# Pairing a strand and a helix with bacterial 4a-hydroxytetrahydrobiopterin dehydratase

Target, a bacterial 4a-hydroxytetrahydrobiopterin dehydratase (possibly one domain of it): MPQIPGWNIIEVDGIEQLTCSFAFKDYLSALNFVNQVANLAEEEDHHPEILLEWGKVTVSWWSHKIKGLHKNDLIAAAKTDSLFSE

Starting binder, a 93-residue minibinder: GPARVEKTSTIALRIVVNGRTTDIPRTGPYRADDDEANAAAAKRRHRRAVAQQAIDRFAAAQRAGRGAGPPVRVRLTVDDDGVLTITFDFPEQ

Co-folded model of the target and the binder:
Amino acid sequence: MPQIPGWNIIEVDGIEQLTCSFAFKDYLSALNFVNQVANLAEEEDHHPEILLEWGKVTVSWWSHKIKGLHKNDLIAAAKTDSLFSE
Amino acid sequence: GPARVEKTSTIALRIVVNGRTTDIPRTGPYRADDDEANAAAAKRRHRRAVAQQAIDRFAAAQRAGRGAGPPVRVRLTVDDDGVLTITFDFPEQ
């Protein structure tokens, strides 16, 4: 989907996922982004995998019920991008 | 009849450290007779609070200088049952 630059489709155990890594200056900045993504997930009642490392957050969206990608995952990815731009 | 069971509705948090799993139950019993909408909101608020506490403890441990190894990774997932799992990976050789 060309509307979400920087997101890649990967396959983990037969399940396609949308994934993107976001770079930060330090751990606290990355942690603040994790909190923002977690809040988005709770508001949408749709939860990604979030991987927090020093200065880097990787977010992966997929739909558990269908074990793959749904249009809601693309919407969630776009909303995640909006959090990083702010 | 069957023994009376006080339901603990969900595991509040699952902690995984180097492949070892520890399940942390909700603080206090979650009564099934509560209003469903209020119960769902309280569950989400509690899960968010517990996740934040676990992340803060992890950040404090990082600051305490366990620094001979590569950085610790933290993975957050929520499964189909709504259980938040926080996995702490300490790279080992």

The enzyme helps regenerate the cofactor tetrahydrobiopterin. The site considered here has two main parts. One is a target helix presenting Tyr27, Leu28, Leu31, Val34, Asn35, Ala38, Asn39 and Glu42, which is greasy at one end and polar at the other. The second is a target strand, Pro48 to Glu53, where nonpolar residues sit among the acidic Glu49 and Glu53. Asp45, His47, Trp54, His64 and Lys65 lie around them.

Structures and outcomes alike are computed, not measured: a model predicted each interface and scored it to estimate how binding changed. Each design was compared with the incumbent, the best design so far. The first incumbent was the starting binder, whose predicted placement on the target was too uncertain to assign contacts.

## Strand 3 and the first helix

The first design carried one substitution, Thr77Ser, in the binder's strand 3. It was predicted to bind more weakly, so Thr77 stayed. Neither version was placed reliably enough to compare contacts. Serine is slightly smaller and less greasy than threonine, which may have cost some packing, but the model offers no direct evidence of that.

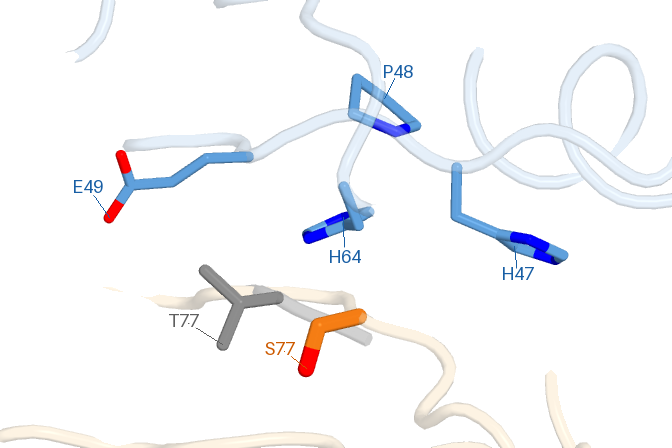
Thr77Ser in close-up, with the old side chain in gray, the new one in orange, and target residues His47, Pro48, Glu49 and His64 in blue. Dashes in these pictures mark polar contacts in a single prediction; a bond that most other predictions lack is treated as absent in the text.

Next came Ala60Arg + Val74Ile, the first in the binder's helix 1 and the second in strand 3. The pair was predicted to be harmless but no improvement, and the incumbent was kept. With the placement still uncertain, no contact can be tied to the result. One substitution added a positive charge and the other a little nonpolar bulk, and their separate effects are unknown.

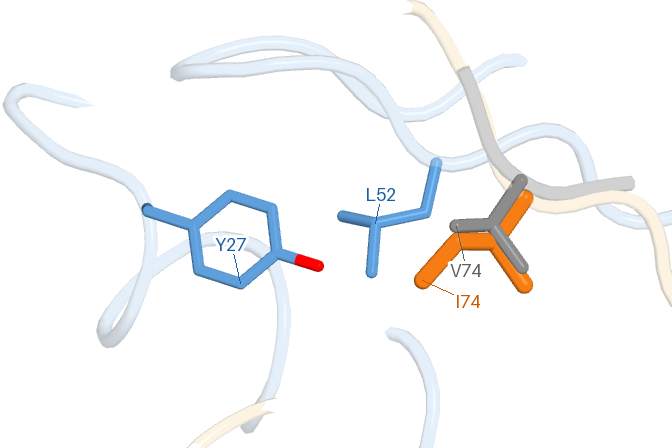
Val74Ile in close-up, with target residues Tyr27 and Leu52.

Gln52Thr + Val74Phe again combined helix 1 with strand 3. By the model, this design was less likely to bind, and it was set aside. Its placement was also unreliable. A large aromatic ring at 74 may be too bulky for this part of the interface, but Gln52Thr also replaced a longer polar side chain, so the blame cannot be assigned.

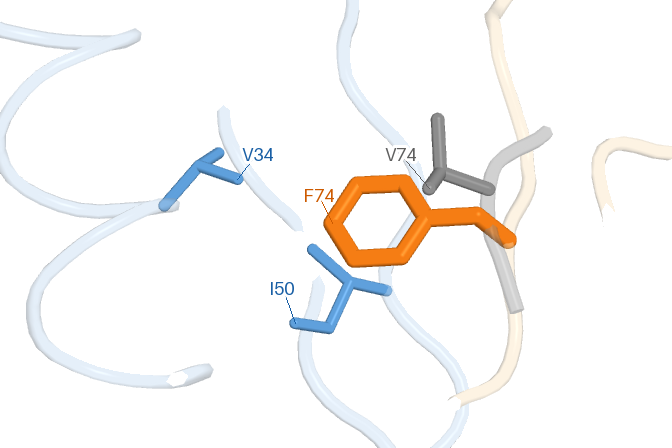
Val74Phe in close-up, the old binder laid onto the new pose, with target residues Val34 and Ile50.

Ala39Leu + Arg45Ala + Val74Ile placed two substitutions in helix 1 and one in strand 3. Computed binding was essentially unchanged, and the starting binder remained the incumbent. Here, though, contacts could be read. Ile74 paired backbone to backbone with the target's Leu52 and rested its side chain against that leucine, while Leu39 and Ala45 made no lasting contact. A nonpolar residue at 74 plausibly suits Leu52, yet this was not enough to lift the design.

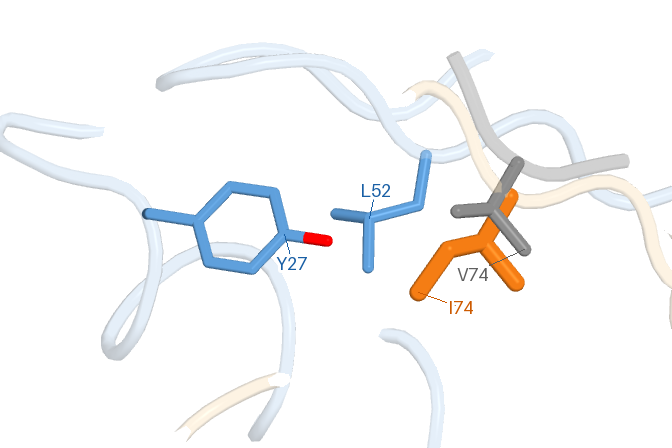
Val74Ile in close-up, with target residues Tyr27 and Leu52.

## The loop before strand 3, and strand 4

Val72Pro + Val74Met + Glu92Pro changed the loop leading into strand 3, the strand itself and a loop near the binder's C-terminus. The modelled interface improved, and all three substitutions were carried forward. Pro72 made a hydrogen bond to the target's Tyr27 through its own backbone. Met74 had the same backbone pairing and nonpolar contact with Leu52 seen earlier for Ile74. Pro92 touched nothing on the target. Because the three arrived together, the gain cannot be credited to any one of them.

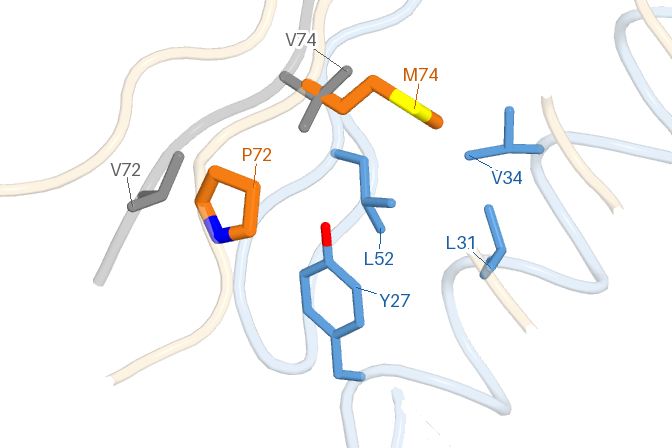
Val72Pro and Val74Met in close-up, with target residues Tyr27, Leu31, Val34 and Leu52.

Gly82Asp, in strand 4, was tested alone. It was predicted to be helpful and joined the incumbent. Neither Gly82 nor Asp82 made a lasting contact with the target, so any benefit must be indirect. The one recorded change lay in strand 3, where the binder's Leu76 now packed against the target's Ile50. That is a sensible nonpolar match, but how residue 82 would bring it about is not evident.

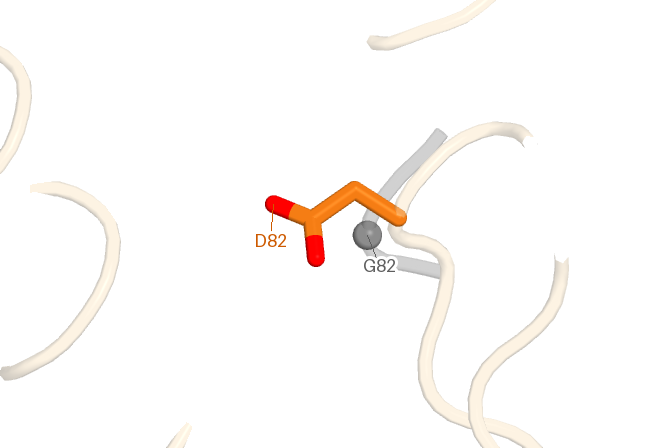
Gly82Asp in close-up, with no target residue near enough to be drawn.

## Helix 1 and the far end of strand 3

Phe58Leu + Thr77Ser joined a helix 1 position with the strand 3 position tried at the outset. The pair was predicted to bind more tightly, and both substitutions were kept. Phe58 had rested on the target's Tyr27, whereas Leu58 settled against Leu31. Thr77 had packed on Glu49, whereas Ser77 only grazed Pro48. Elsewhere, the binder's Arg48 gained a hydrogen bond to Asn35 and Ile55 packed beside that same residue. Against this, Arg44 lost its salt bridge with Asp45, Arg63 its contact with Leu28, and Leu76 its contact with Val34. The smaller, aliphatic leucine may suit Leu31 better than a phenylalanine would. Thr77Ser alone had looked harmful in the starting binder, but the pair does not reveal what it contributed here.

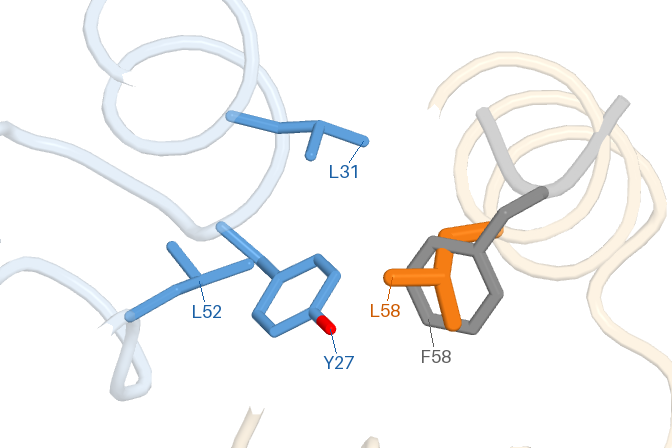
Phe58Leu in close-up, with target residues Tyr27, Leu31 and Leu52.

Pro72Ile + Asp79Ile altered the residues at either end of strand 3. Computed binding fell sharply, and the incumbent kept Pro72 and Asp79. Ile72 preserved the backbone hydrogen bond to Tyr27, so losing that bond cannot be the explanation. At the other end, Asp79 had made only slight contact with the target's His64 and Ile79 made none, while neighboring Asp80 also lost its packing on His64. Swapping an acidic residue for a greasy one may have suited this polar corner poorly. Still, the lost contacts look small beside the predicted drop, and the two substitutions were never separated.

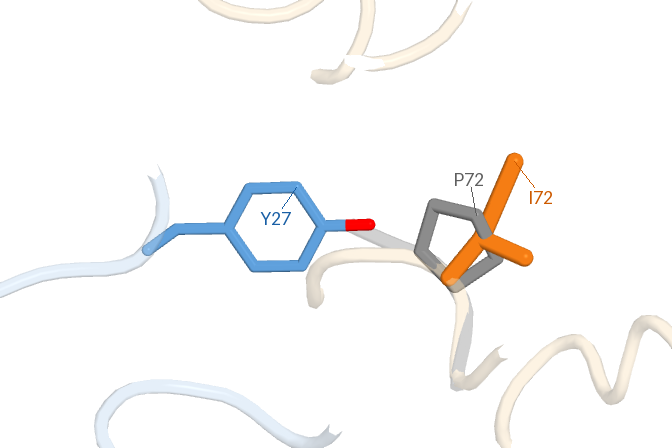
Pro72Ile in close-up, with target residue Tyr27.

## Strand 2 and helix position 49

Pro25Thr, in strand 2, was a single substitution away from the target. It was more likely to bind, by the model, and Thr25 entered the incumbent. Neither residue made lasting contact with the target. The only noted difference was that Ser77 now packed against Glu49. The contacts do not really explain the gain; an effect on the binder's own fold is possible but was not shown.

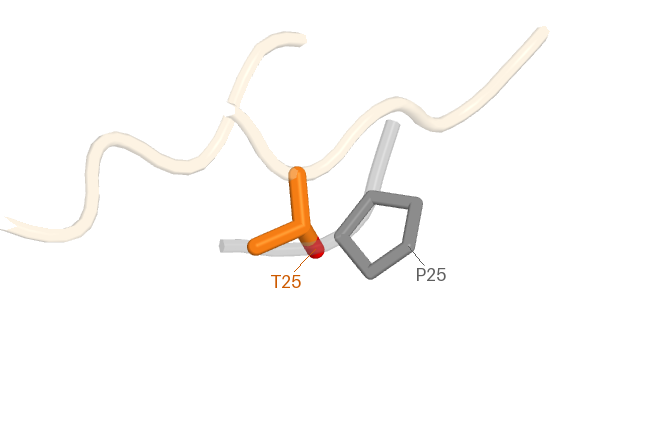
Pro25Thr in close-up, with no target residue near enough to be drawn.

Ala49Ser, in helix 1, left predicted binding about level, so Ala49 was retained. Position 49 had no lasting target contact with either side chain. Next to it, Arg48 lost a hydrogen bond to the target's Asn39, apparently without much consequence. Adding a small polar group where it meets nothing on the target would be expected to matter little.

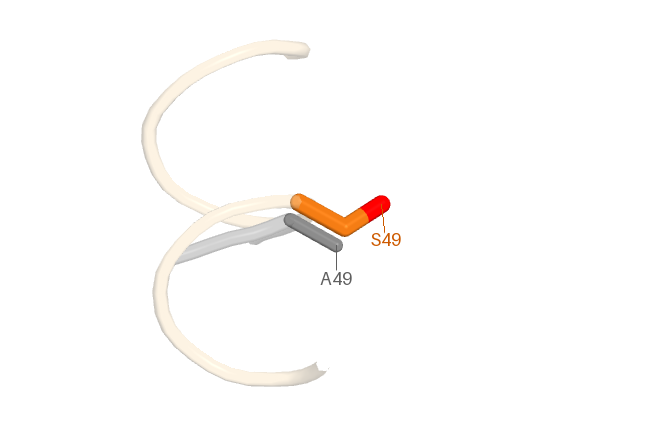
Ala49Ser in close-up, with no target residue near enough to be drawn.

Gly28Ala + Pro29Thr + Met74Ile put two substitutions in strand 2 and one in strand 3. The modelled interface deteriorated, and none was adopted. Residues 28 and 29 stayed clear of the target throughout. Ile74 kept both the backbone pairing and the side-chain contact with Leu52 that Met74 had made. The listed contacts therefore give no reason for the decline, and any of the three could be responsible.

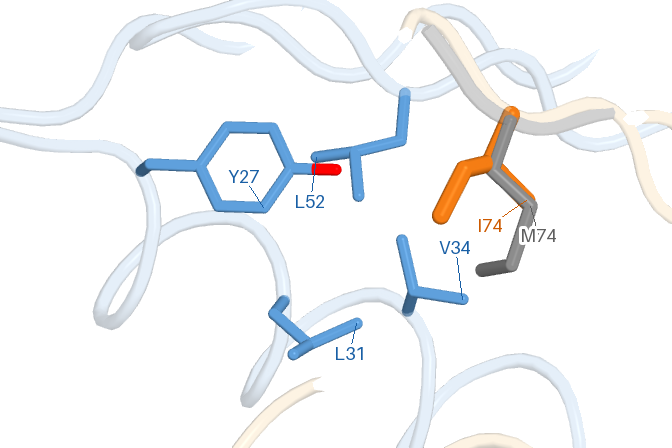
Met74Ile in close-up, with target residues Tyr27, Leu31, Val34 and Leu52.

## The polar and charged contacts

Arg75Leu, in strand 3, was predicted to make no real difference, and Arg75 remained. Arg75 had packed on the target's Glu49 and Leu51 and formed a salt bridge with Glu49. Leu75 kept the packing but, being uncharged, could not keep the salt bridge; Ser77 also lost its contact with Glu49. Leucine's greasy contact with Leu51 may have offset the missing charge pair.

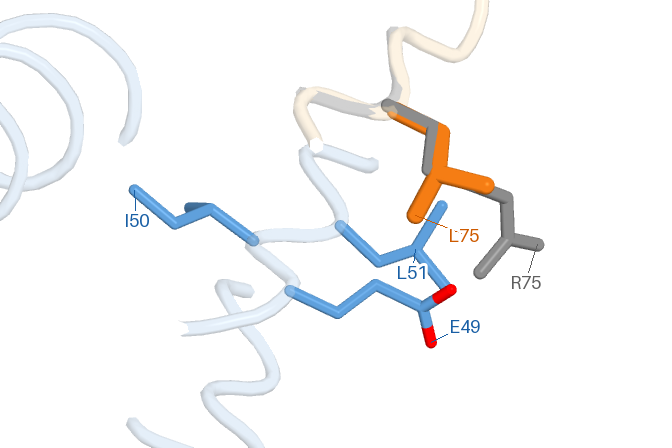
Arg75Leu in close-up, with target residues Glu49, Ile50 and Leu51.

Gln52Glu, in the middle of helix 1, was predicted to be neutral, and Gln52 stayed. The glutamine had hydrogen-bonded to the target's Asn35, which the glutamate only brushed. Meanwhile, the binder's Arg47 came to pack on Glu42, and Arg48 gave up its contact with Ala38. These small gains and losses may roughly cancel, so the hydrogen bond from residue 52 does not look decisive.

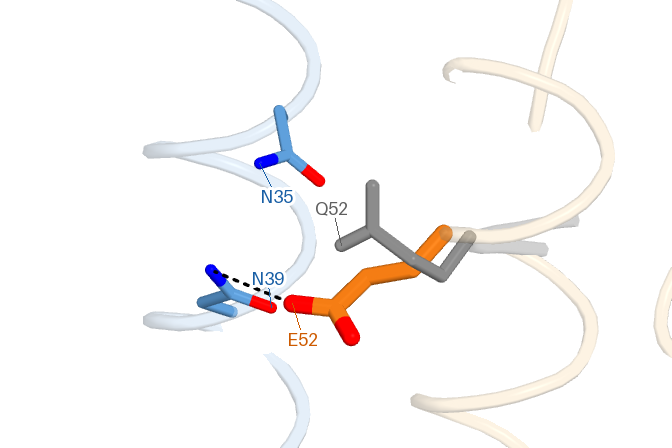
Gln52Glu in close-up, with target residues Asn35 and Asn39.

Gln62Ser, farther along helix 1, had no appreciable effect on computed binding, and Gln62 was kept. Both side chains packed on the target's Tyr27 and Leu28. Serine is shorter but also polar and uncharged, and the preserved contacts fit the level result.

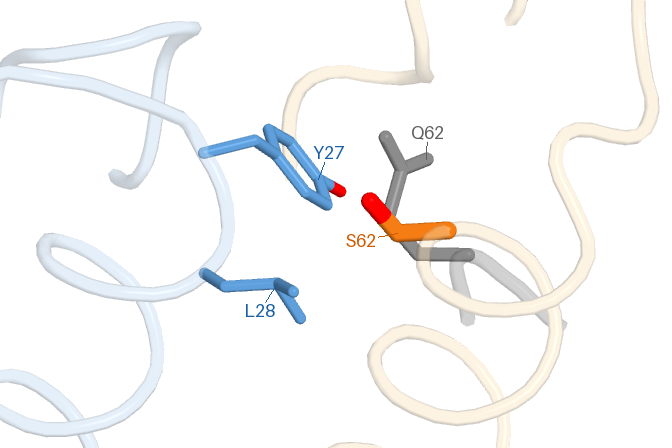
Gln62Ser in close-up, with target residues Tyr27 and Leu28.

## Residue 74 and its surroundings

Asp56Thr + Met74Ile paired a helix 1 position with strand 3. The combination was predicted to be harmful and was not carried forward. Residue 56 made no lasting target contact in either form, and Ile74 again matched Met74's contacts with Leu52. The visible losses were around Asn35: Arg48 no longer hydrogen-bonded to that residue or its backbone, and Gln52 lost its hydrogen bond there too. Arg44 gained one to the backbone of Glu42. Weaker polar contact with Asn35 may have contributed, though which substitution disturbed it is unclear.

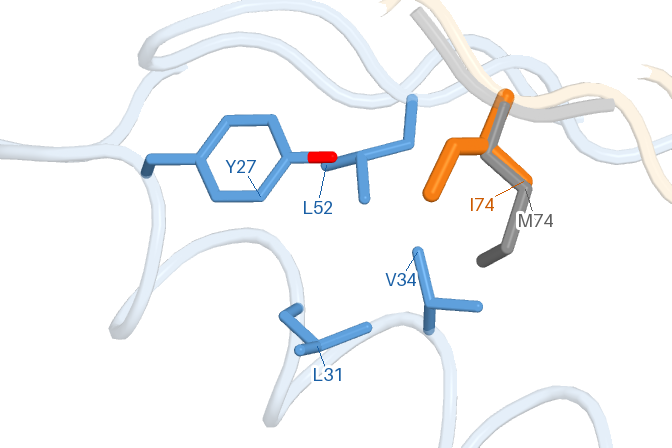
Met74Ile in close-up, with target residues Tyr27, Leu31, Val34 and Leu52.

Ala54Arg + Gly67Glu + Met74Ile spanned helix 1, the loop after it and strand 3. This design was predicted to bind more weakly, leaving the incumbent in place. Arg54 and Glu67 found no lasting partner on the target, and the contacts of residue 74 were unchanged. The binder's Asp82 now lay close to the target's Asp45, and two like charges may have repelled each other. That could account for part of the decline but does not identify its source.

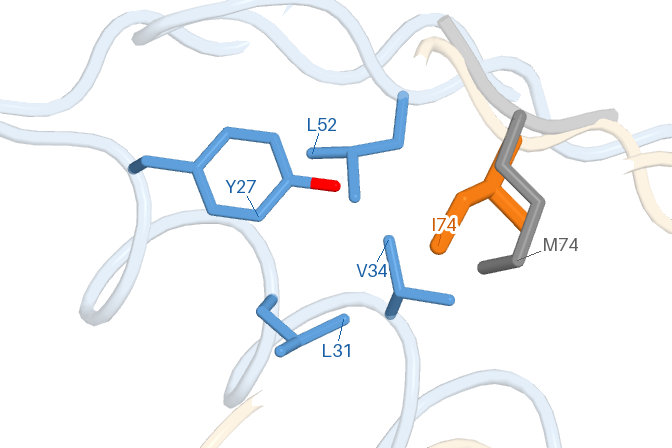
Met74Ile in close-up, with target residues Tyr27, Leu31, Val34 and Leu52.

Ile15Val + Met74Ile joined strand 1 to strand 3. Computed binding went down, and both original residues were retained. Position 15 did not contact the target, and Ile74 once more reproduced Met74's interactions. Asp80 lost its packing on His64, a modest change that may have played a part. The substituted positions themselves show no cause.

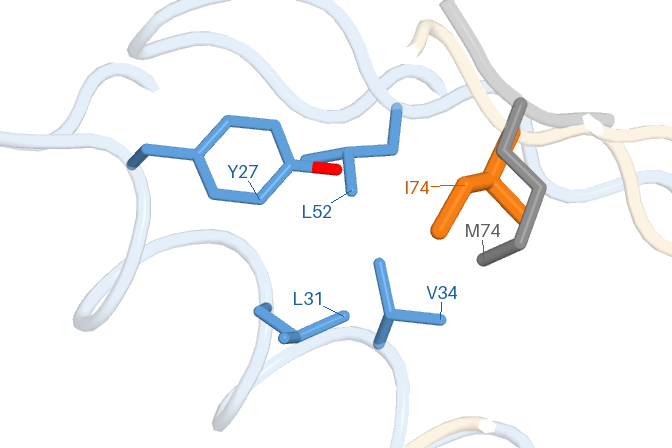
Met74Ile in close-up, with target residues Tyr27, Leu31, Val34 and Leu52.

## The completed interface

The overall best was the incumbent formed when Pro25Thr was added. It carries Pro25Thr + Phe58Leu + Val72Pro + Val74Met + Thr77Ser + Gly82Asp + Glu92Pro. It is predicted to bind far more tightly than the starting binder, and its placement on the target is now confident.

Final binder: GPARVEKTSTIALRIVVNGRTTDITRTGPYRADDDEANAAAAKRRHRRAVAQQAIDRLAAAQRAGRGAGPPPRMRLSVDDDDVLTITFDFPPQ

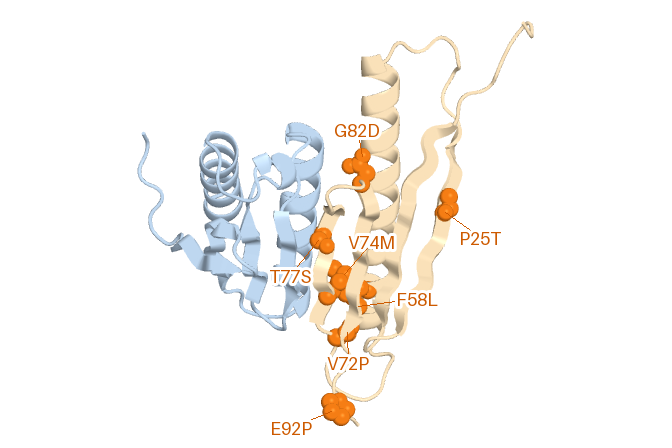
The whole final complex, with the target in pale blue, the binder in pale orange, and the side chains that differ from the start as orange spheres.

## What this target wants from a binder

The predictions favor a two-part grip: strand 3 pairs with the target strand while helix 1 lies against the target helix. In strand 3, Met74 and Leu76 pair backbone to backbone with Leu52 and Ile50, and their nonpolar side chains pack there. Methionine looks the safest choice at 74. Every design that returned it to isoleucine was predicted to be worse, but always alongside other substitutions and with no loss of contact at 74. Phenylalanine there also came with a predicted loss, again in a combination.

Along helix 1, the predictions favor medium-sized aliphatic residues, Ile55 and Leu58, facing Leu31, and polar or positive ones facing Asn35, Asn39 and Asp45, as Arg48 and Arg44 do. Positions 52 and 62 appear tolerant.

Arginines at 73 and 75 complement Glu53 and Glu49, although leucine at 75 scored about as well. In the loop, Pro71 packs on Tyr27 and Trp54, and Pro72 bonds to Tyr27 through its backbone. Near His64, the predictions favor keeping Asp79 and Asp80. Isoleucine at 72 and 79 together is the combination to avoid most, with the fault still unassigned.

Finally, Thr25 and Asp82 were each predicted to help without touching the target. Positions beyond the interface therefore deserve testing too, preferably one at a time.